Reading a Binder One Mutation at a Time: Major Tropism Determinant N-terminal Domain

The target is the major tropism determinant N-terminal domain-containing protein, from Bacteria.
Target sequence: MSEIKIRRRSRDLPITLSTATASATTIRMEDFAGGVVELGTMSTNATSLQMWGASTDTGPYRRVYKTDGSVADITLAPSTTDGRIYALPDEVFALQFLRVVSATTNSTGTVGIVTLKS
Starting binder, the first working design: QSESLRYARRFLRRAERAFEENAEEQFGGLGEEGREQARQQRRNLRAMREAVEAQEEAEEEQQ

A model of the two together, with the target as the first chain:
Amino acid sequence: MSEIKIRRRSRDLPITLSTATASATTIRMEDFAGGVVELGTMSTNATSLQMWGASTDTGPYRRVYKTDGSVADITLAPSTTDGRIYALPDEVFALQFLRVVSATTNSTGTVGIVTLKS
Amino acid sequence: QSESLRYARRFLRRAERAFEENAEEQFGGLGEEGREQARQQRRNLRAMREAVEAQEEAEEEQQ
């Protein structure tokens, strides 16, 4: 008989955007199968979030790609007056550790909340 | 404007609460570099919330 999960889990973790992978918040992905990121109000010049993955918390971190060879990025629809919620790409849920990095410097300092679900 | 600032304040307070509720589980196993990331995140969240609150107060004073 396979093991029985004892509960469904939800984890909210704040992140602060920058363009530097080394300073990005390390997100533990263990036990989660889906999730979203909510970004607060931010510059409309921001373009995308990059997904970087690792097998250990200190790395090395590598850019996550889809099976078709394109990057597993989140395309942003930023707003100066409203928050936005984006689905995390399916590919990140195989990772042990994730860092989320903005493609553009104009989003530096923006706070997001990553919500993971088991 | 005041609606969007109230959203931002509530969002940042939610972020702070989420940080405190999950900090040990999320960062406790990440070593000292992970703990430093946690301290920096806490400081940033507080600073951002305080800035939004200050802007809210300034706009209310103009009404």
Every structure and every outcome below is a model's computed reading of the interface, not a laboratory measurement, and whether any of these designs really binds is unknown.

1. Problem: Take two mutations in the binder's helix 1, Y7->H and Q26->D. Y7 hydrogen-bonds to target E38 and packs on target G40 and G83. Q26 packs on target L13, and its side chain hydrogen-bonds to the backbone of target T26. Tell me plainly whether the pair helps or harms the predicted binding. Solution: Harms, and by a large margin in the prediction. The working design stays as it was. The model finds no dependable placement for this variant, so no new contacts can be read. One possible reason is that D26 is shorter than Q26 and carries a charge that nothing nearby clearly needs.

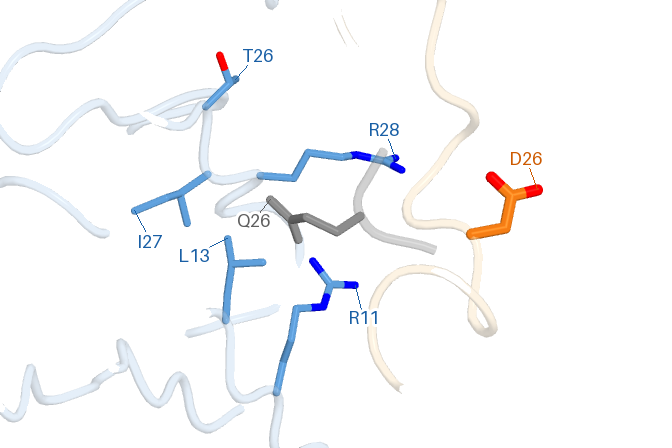
Close-up of Q26->D laid onto the earlier design's pose, with the old side chain in gray, the new one in orange and target residues R11, L13, T26, I27 and R28 in blue. Throughout, dashed lines are the polar contacts of just the one model drawn; a bond that most other predictions lack is treated as absent in the text.

2. Problem: Three mutations fall along helix 1: R14->H, F19->V and E25->R. R14 forms a salt bridge with target E38 and packs on target I113. F19 packs on target P14. E25 forms salt bridges with target R9 and R11, and its backbone hydrogen-bonds to target R28. Suppose all three were present. Would this become a poorer binder of the target? Solution: Yes, a poorer one is predicted, so the working design is unchanged. H14 still packs on I113 but now hydrogen-bonds to target D12, and V19 still meets P14. R25 sits close to target R11, and repulsion between these like charges probably contributes, though the three mutations were not separated.

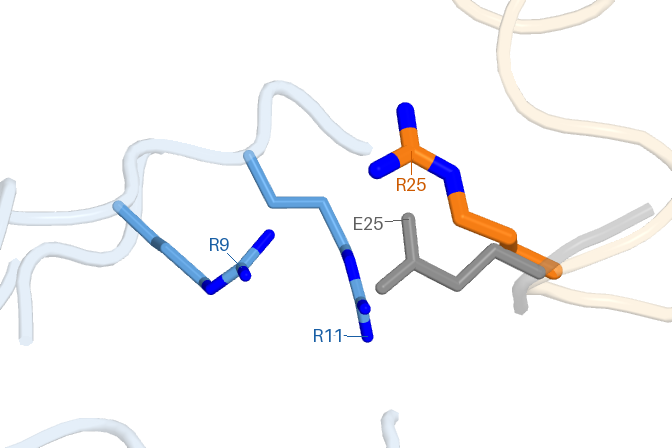
Close-up of E25->R, with target residues R9 and R11.

3. Problem: Now try E25->A in helix 1, L30->E in the loop between the helices and L45->A in helix 2. E25 has the charged contacts just described, L30 packs on target D57, and L45 packs on target P14 and V111. If these were made, would predicted binding suffer? Solution: Yes, it would suffer badly, and none of the three is kept. The predicted pose is too uncertain to give new contacts. A likely contributor is E30, which would bring a negative charge towards D57, itself negative.

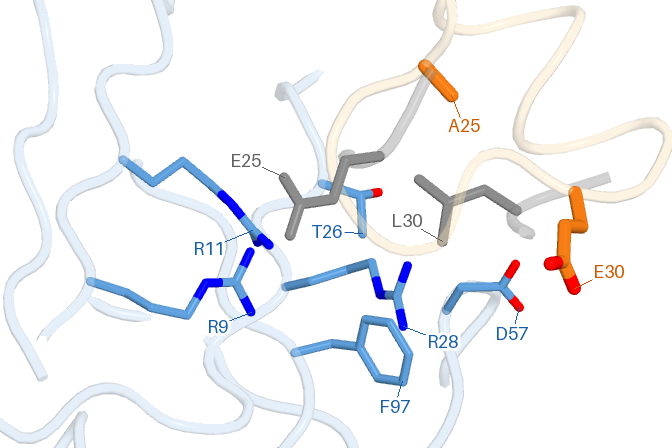
Close-up of E25->A and L30->E laid onto the earlier design's pose, with target residues R9, R11, T26, R28, D57 and F97.

4. Problem: F11, in helix 1, packs on six target residues: E38, L39, G40, V111, G112 and I113. Consider F11->V together with Q26->K, where Q26 has the contacts given in the first problem. Would this variant bind the target less well than the working design? Solution: Yes, far less well by prediction, and the working design stands. Again the model offers no trustworthy pose. Valine is much smaller than phenylalanine, so it probably cannot cover the same patch, although K26 may share the blame.

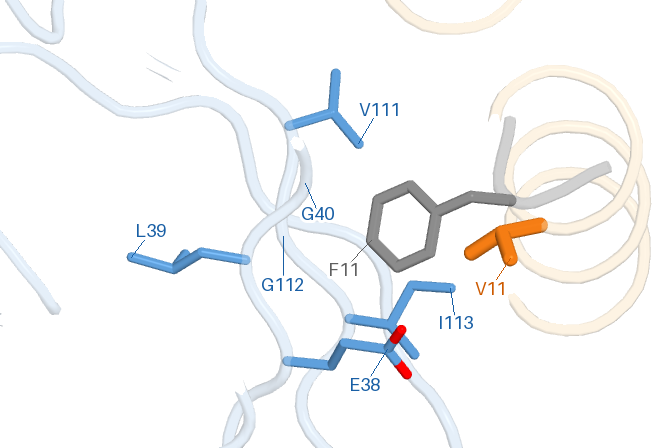
Close-up of F11->V laid onto the earlier design's pose, with target residues E38, L39, G40, V111, G112 and I113.

5. Problem: Keep position 11 but go larger, with F11->W, and add E33->D in helix 2, where E33 has no steady contact with the target. Does this bring about stronger predicted binding than that of the working design? Solution: No; predicted binding roughly matches it, and the mutations are not carried forward. W11 keeps all six of F11's contacts and adds a hydrogen bond to the backbone of target V111. D33 still touches nothing steadily. Elsewhere Y7 loses its bond to target E38, which may offset the gain.

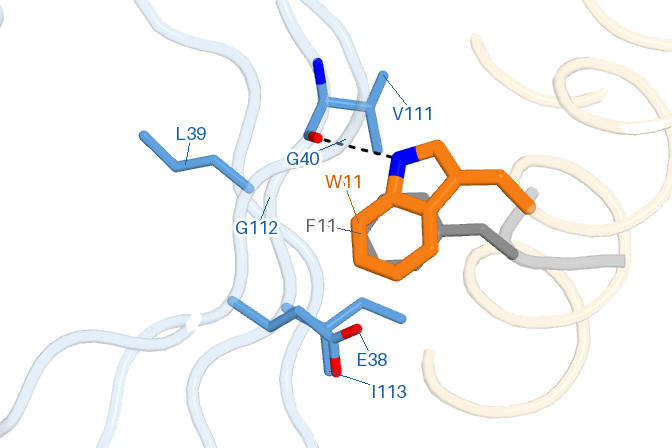
Close-up of F11->W, with target residues E38, L39, G40, V111, G112 and I113.

6. Problem: The next design combines G29->R in the loop with Q41->V and M48->L in helix 2. G29 has no steady target contact, Q41's side chain hydrogen-bonds to the backbone of target P14, and M48 packs on target V111. Is this binder improved, as the model sees it? Solution: It appears not; predicted binding worsens greatly, and the working design stays. No reliable new contacts emerge. G29->R is one suspect, since glycine allows a loop backbone more freedom than arginine does, but the trial cannot single it out.

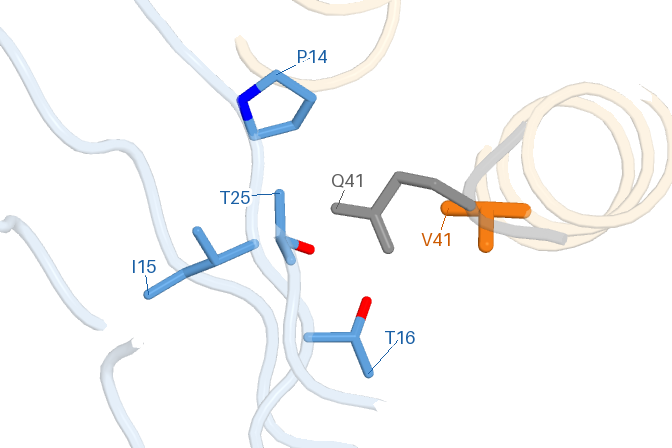
Close-up of Q41->V, with target residues P14, I15, T16 and T25.

7. Problem: Two polar residues in helix 2 turn greasy: Q41->I and N44->L. Q41 has its bond to the backbone of target P14, and N44 hydrogen-bonds to target T16. Tell me plainly whether this helps or harms the predicted binding. Solution: Neither, really, so the working design is kept. I41 packs on target P14 and T25, and L44 packs on T16. Greasy packing seems to pay for the lost hydrogen bonds, but no more than that.

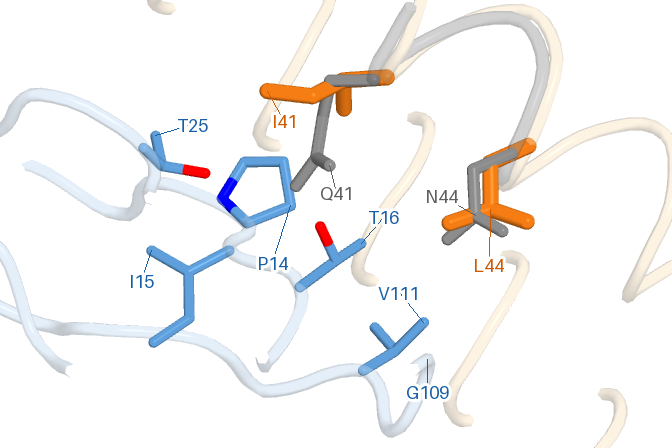
Close-up of Q41->I and N44->L, with target residues P14, I15, T16, T25, G109 and V111.

8. Problem: Neither A8, in helix 1, nor E60, near the end of helix 2, has a steady contact with the target. Suppose A8->D and E60->R were present. Would this become a poorer binder? Solution: No, a better one is predicted, and both mutations are carried forward. Neither new residue touches the target steadily. Elsewhere, E3 of the binder gains hydrogen bonds to target S43 and to the backbone of target T44, while Y7 loses its bond to target E38. These mixed changes do not explain the gain.

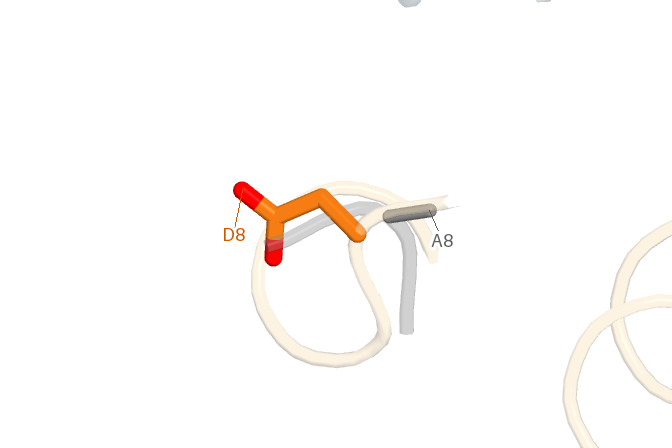
Close-up of A8->D, with no target residue close enough to be drawn.

9. Problem: At the front of the binder, put in two prolines, Q1->P and E3->P. Q1 touches nothing steadily, while E3 has its new bonds to target S43 and T44 and packs on target S43 and T80. If these were made, would predicted binding suffer? Solution: Yes, severely, so the prolines are dropped. P1 and P3 have no steady target contacts, and nearby R6 loses a backbone-to-backbone hydrogen bond with target T80. Proline is stiff and often fits poorly in a helix, which may have disturbed this end.

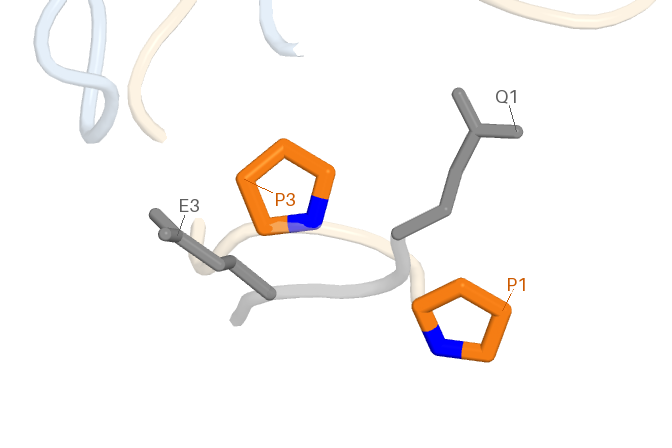
Close-up of Q1->P and E3->P, with the old binder laid onto the new pose and no target residue close enough to be drawn.

10. Problem: Consider L5->S and R14->S in helix 1 with Q37->H in helix 2. L5 packs on target M42 and T80. R14 has its salt bridge with target E38 and its packing on I113. Q37 hydrogen-bonds to the backbone of target A24 and packs on target T25. Would this variant bind the target less well than the working design? Solution: Yes, far less well in the prediction, and nothing is carried forward. The pose is too unsure to read. Serine has no charge with which to replace R14's salt bridge, a plausible part of the loss.

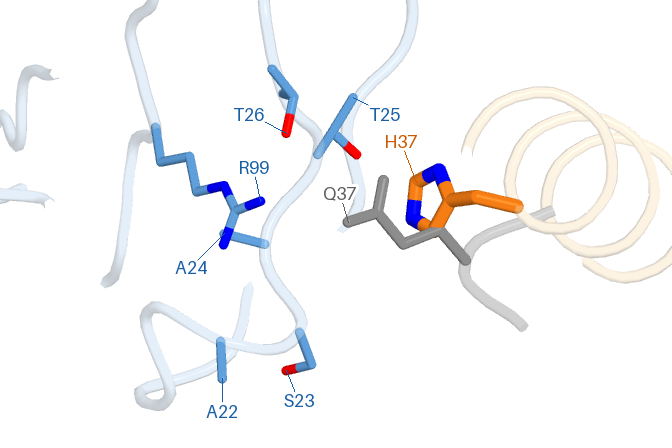
Close-up of Q37->H, with target residues A22, S23, A24, T25, T26 and R99.

11. Problem: This design has E3->S and R6->L in helix 1 and Q40->M in helix 2. E3 has the contacts described above, R6 uses its backbone to hydrogen-bond with target T41 and T80, and Q40 only grazes target S23. Does this bring about stronger predicted binding than that of the working design? Solution: No, predicted binding weakens greatly, and the working design stays. S3 and M40 make no steady contact, L6 has only a marginal touch on T41, and L5 loses target M42 and T80. The front of helix 1 seems to lose its hold, but the contacts do not show which mutation is to blame.

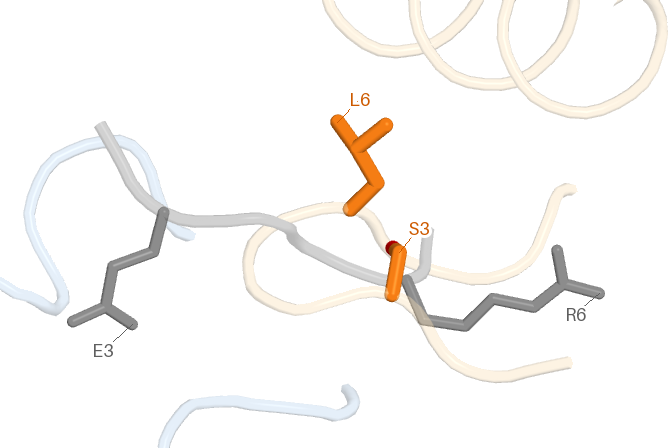
Close-up of E3->S and R6->L, with the old binder laid onto the new pose and no target residue close enough to be drawn.

12. Problem: Try gentler swaps: R14->K and N22->E in helix 1, and L45->M in helix 2. R14 pairs with target E38, N22 hydrogen-bonds to the backbone of target D12 and packs on target L13, and L45 packs on target V111. Is this binder improved, as the model sees it? Solution: It appears not; predicted binding worsens, and the working design is unchanged. Yet K14 keeps the salt bridge, E22 gains one with target R11, and M45 packs on both P14 and V111. E22 does give up the bond to D12, and its negative charge near that acid may be a cost, but the contacts leave the result largely unexplained.

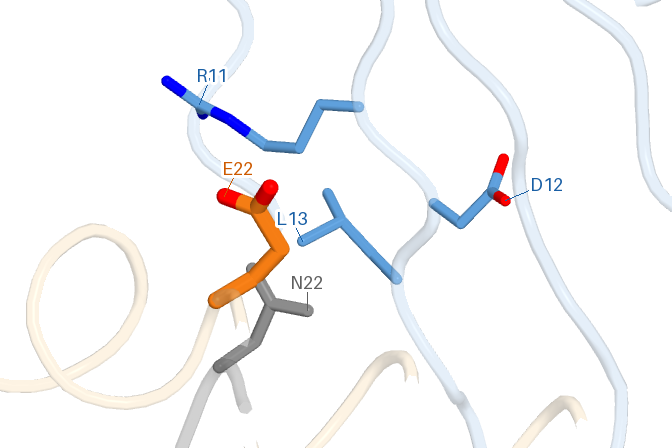
Close-up of N22->E, with target residues R11, D12 and L13.

13. Problem: Combine E25->D and Q26->M in helix 1 with Q41->V in helix 2. E25 packs on target R11 and forms a salt bridge with it. Q26 now only skims target L13, P14, T25 and T26. Q41 packs on P14 and bonds to its backbone. Tell me plainly whether this helps or harms the predicted binding. Solution: Helps, and all three are carried forward. D25 keeps the salt bridge, M26 packs on L13 and P14, and V41 packs on P14 without the hydrogen bond. Greasy side chains against this greasy patch probably contribute, though the three came together.

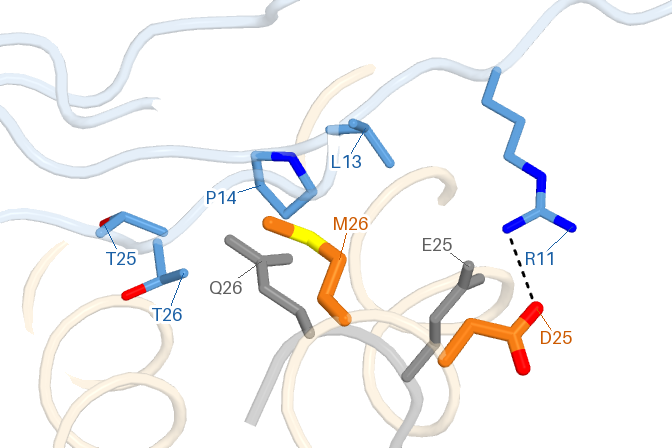
Close-up of E25->D and Q26->M, with target residues R11, L13, P14, T25 and T26.

14. Problem: Now F11->L and A15->R in helix 1 join L30->M in the loop. F11 packs on target E38, L39, G40, V111 and I113; A15 packs on I113; L30 packs on target T26 and D57. Suppose all three were present. Would this become a poorer binder? Solution: Yes, a far poorer one by prediction, and the working design stays. No new contacts can be trusted. A15->R would bring a long, charged side chain to a spot where small alanine meets greasy I113, which is a likely problem.

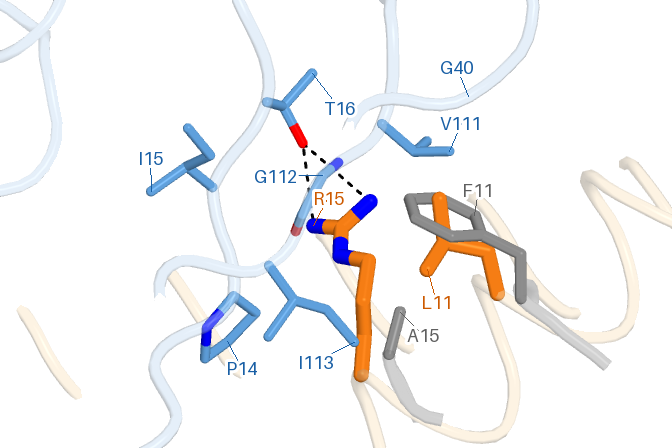
Close-up of F11->L and A15->R, with target residues P14, I15, T16, G40, V111, G112 and I113.

15. Problem: Near the end of helix 1, make E24->P and D25->F, and in helix 2 make E36->R. D25 has its salt bridge with target R11; E24 and E36 have no steady target contacts. If these were made, would predicted binding suffer? Solution: No, it would actually improve, and all three are carried forward. F25 packs on target R11, L13, R28 and F32, while P24 and R36 still touch nothing steadily. The large aromatic ring probably makes up for the lost charge pair, but P24 and R36 may also matter.

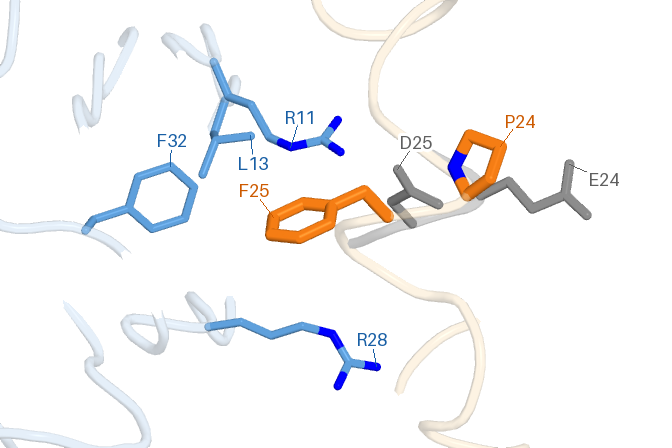
Close-up of E24->P and D25->F, with target residues R11, L13, R28 and F32.

16. Problem: Return to F11->L, this time with F27->R in helix 1 and L30->Y in the loop. F11 packs on target E38, L39, G40 and I113, F27 on target T25, and L30 on target T26 and D57. Would this variant bind the target less well than the working design? Solution: Yes, far less well in the prediction, so it is set aside. L11 reaches only E38 and I113, R27 has no steady contact, and Y30 packs on R28 instead. Leucine's smaller bulk fits the shrunken contact at position 11, though the other two changes may also cost something.

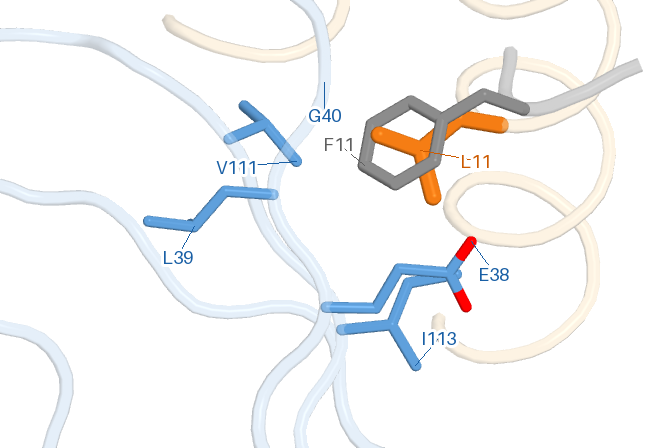
Close-up of F11->L, with target residues E38, L39, G40, V111 and I113.

17. Problem: Take R14->W and F27->L in helix 1 with N44->F in helix 2. R14 now forms salt bridges with target D12 and E38, hydrogen-bonds to target T115 and packs on I113. F27 packs on T25. N44 hydrogen-bonds to T16 and to the backbone of target G109. Does this bring about stronger predicted binding than that of the working design? Solution: No, predicted binding weakens greatly, and the working design remains. The model gives no settled pose. Tryptophan has no positive charge to offer D12 and E38, which is a likely part of the loss.

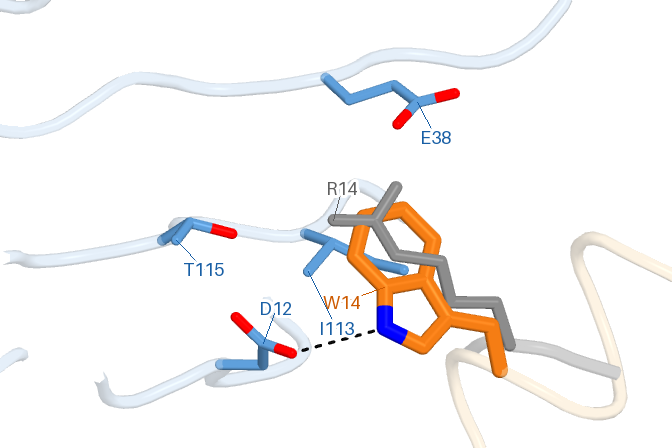
Close-up of R14->W, with target residues D12, E38, I113 and T115.

The best design overall is the one reached in problem 15. It differs from the start by A8->D, E24->P, E25->F, Q26->M, E36->R, Q41->V and E60->R, and is predicted to bind far better than the start.
Final binder sequence: QSESLRYDRRFLRRAERAFEENAPFMFGGLGEEGRRQARQVRRNLRAMREAVEAQEEAEREQQ

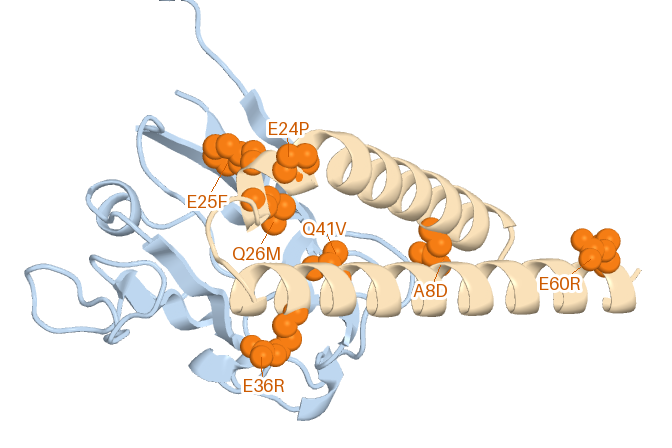
The whole final complex, with the target in pale blue, the binder in pale orange and the side chains that differ from the start as orange spheres.

What does this target want from a binder? The predictions favor greasy side chains over its own greasy patches, and a positive charge where its acids sit. Position 11 wants a large aromatic: F and W come out about level, while every design with V or L there falls far behind. Position 14 favors R, facing target D12 and E38. Designs with H, S or W there do worse, and so does one with K, even though K keeps a salt bridge.

Near target R11, L13 and P14, the favored choices are F at 25, M at 26 and a greasy V at 41. An acid at 25 is workable, but R there meets like charge. The evidence at 41 is mixed, since V also appears in a failed group. Keeping A15 small, and L at 30 and 45, is the safer course, because every group that changed them did worse. The same caution covers Y7 and F27. N44 is less strict: L was tolerated alongside I41, while F appeared only in a failed group.

Avoid prolines at the very front of the binder, and avoid acids near target D57. Finally, the changes at 8, 24, 36 and 60 came with gains but touch nothing steadily, so their share of the credit remains open.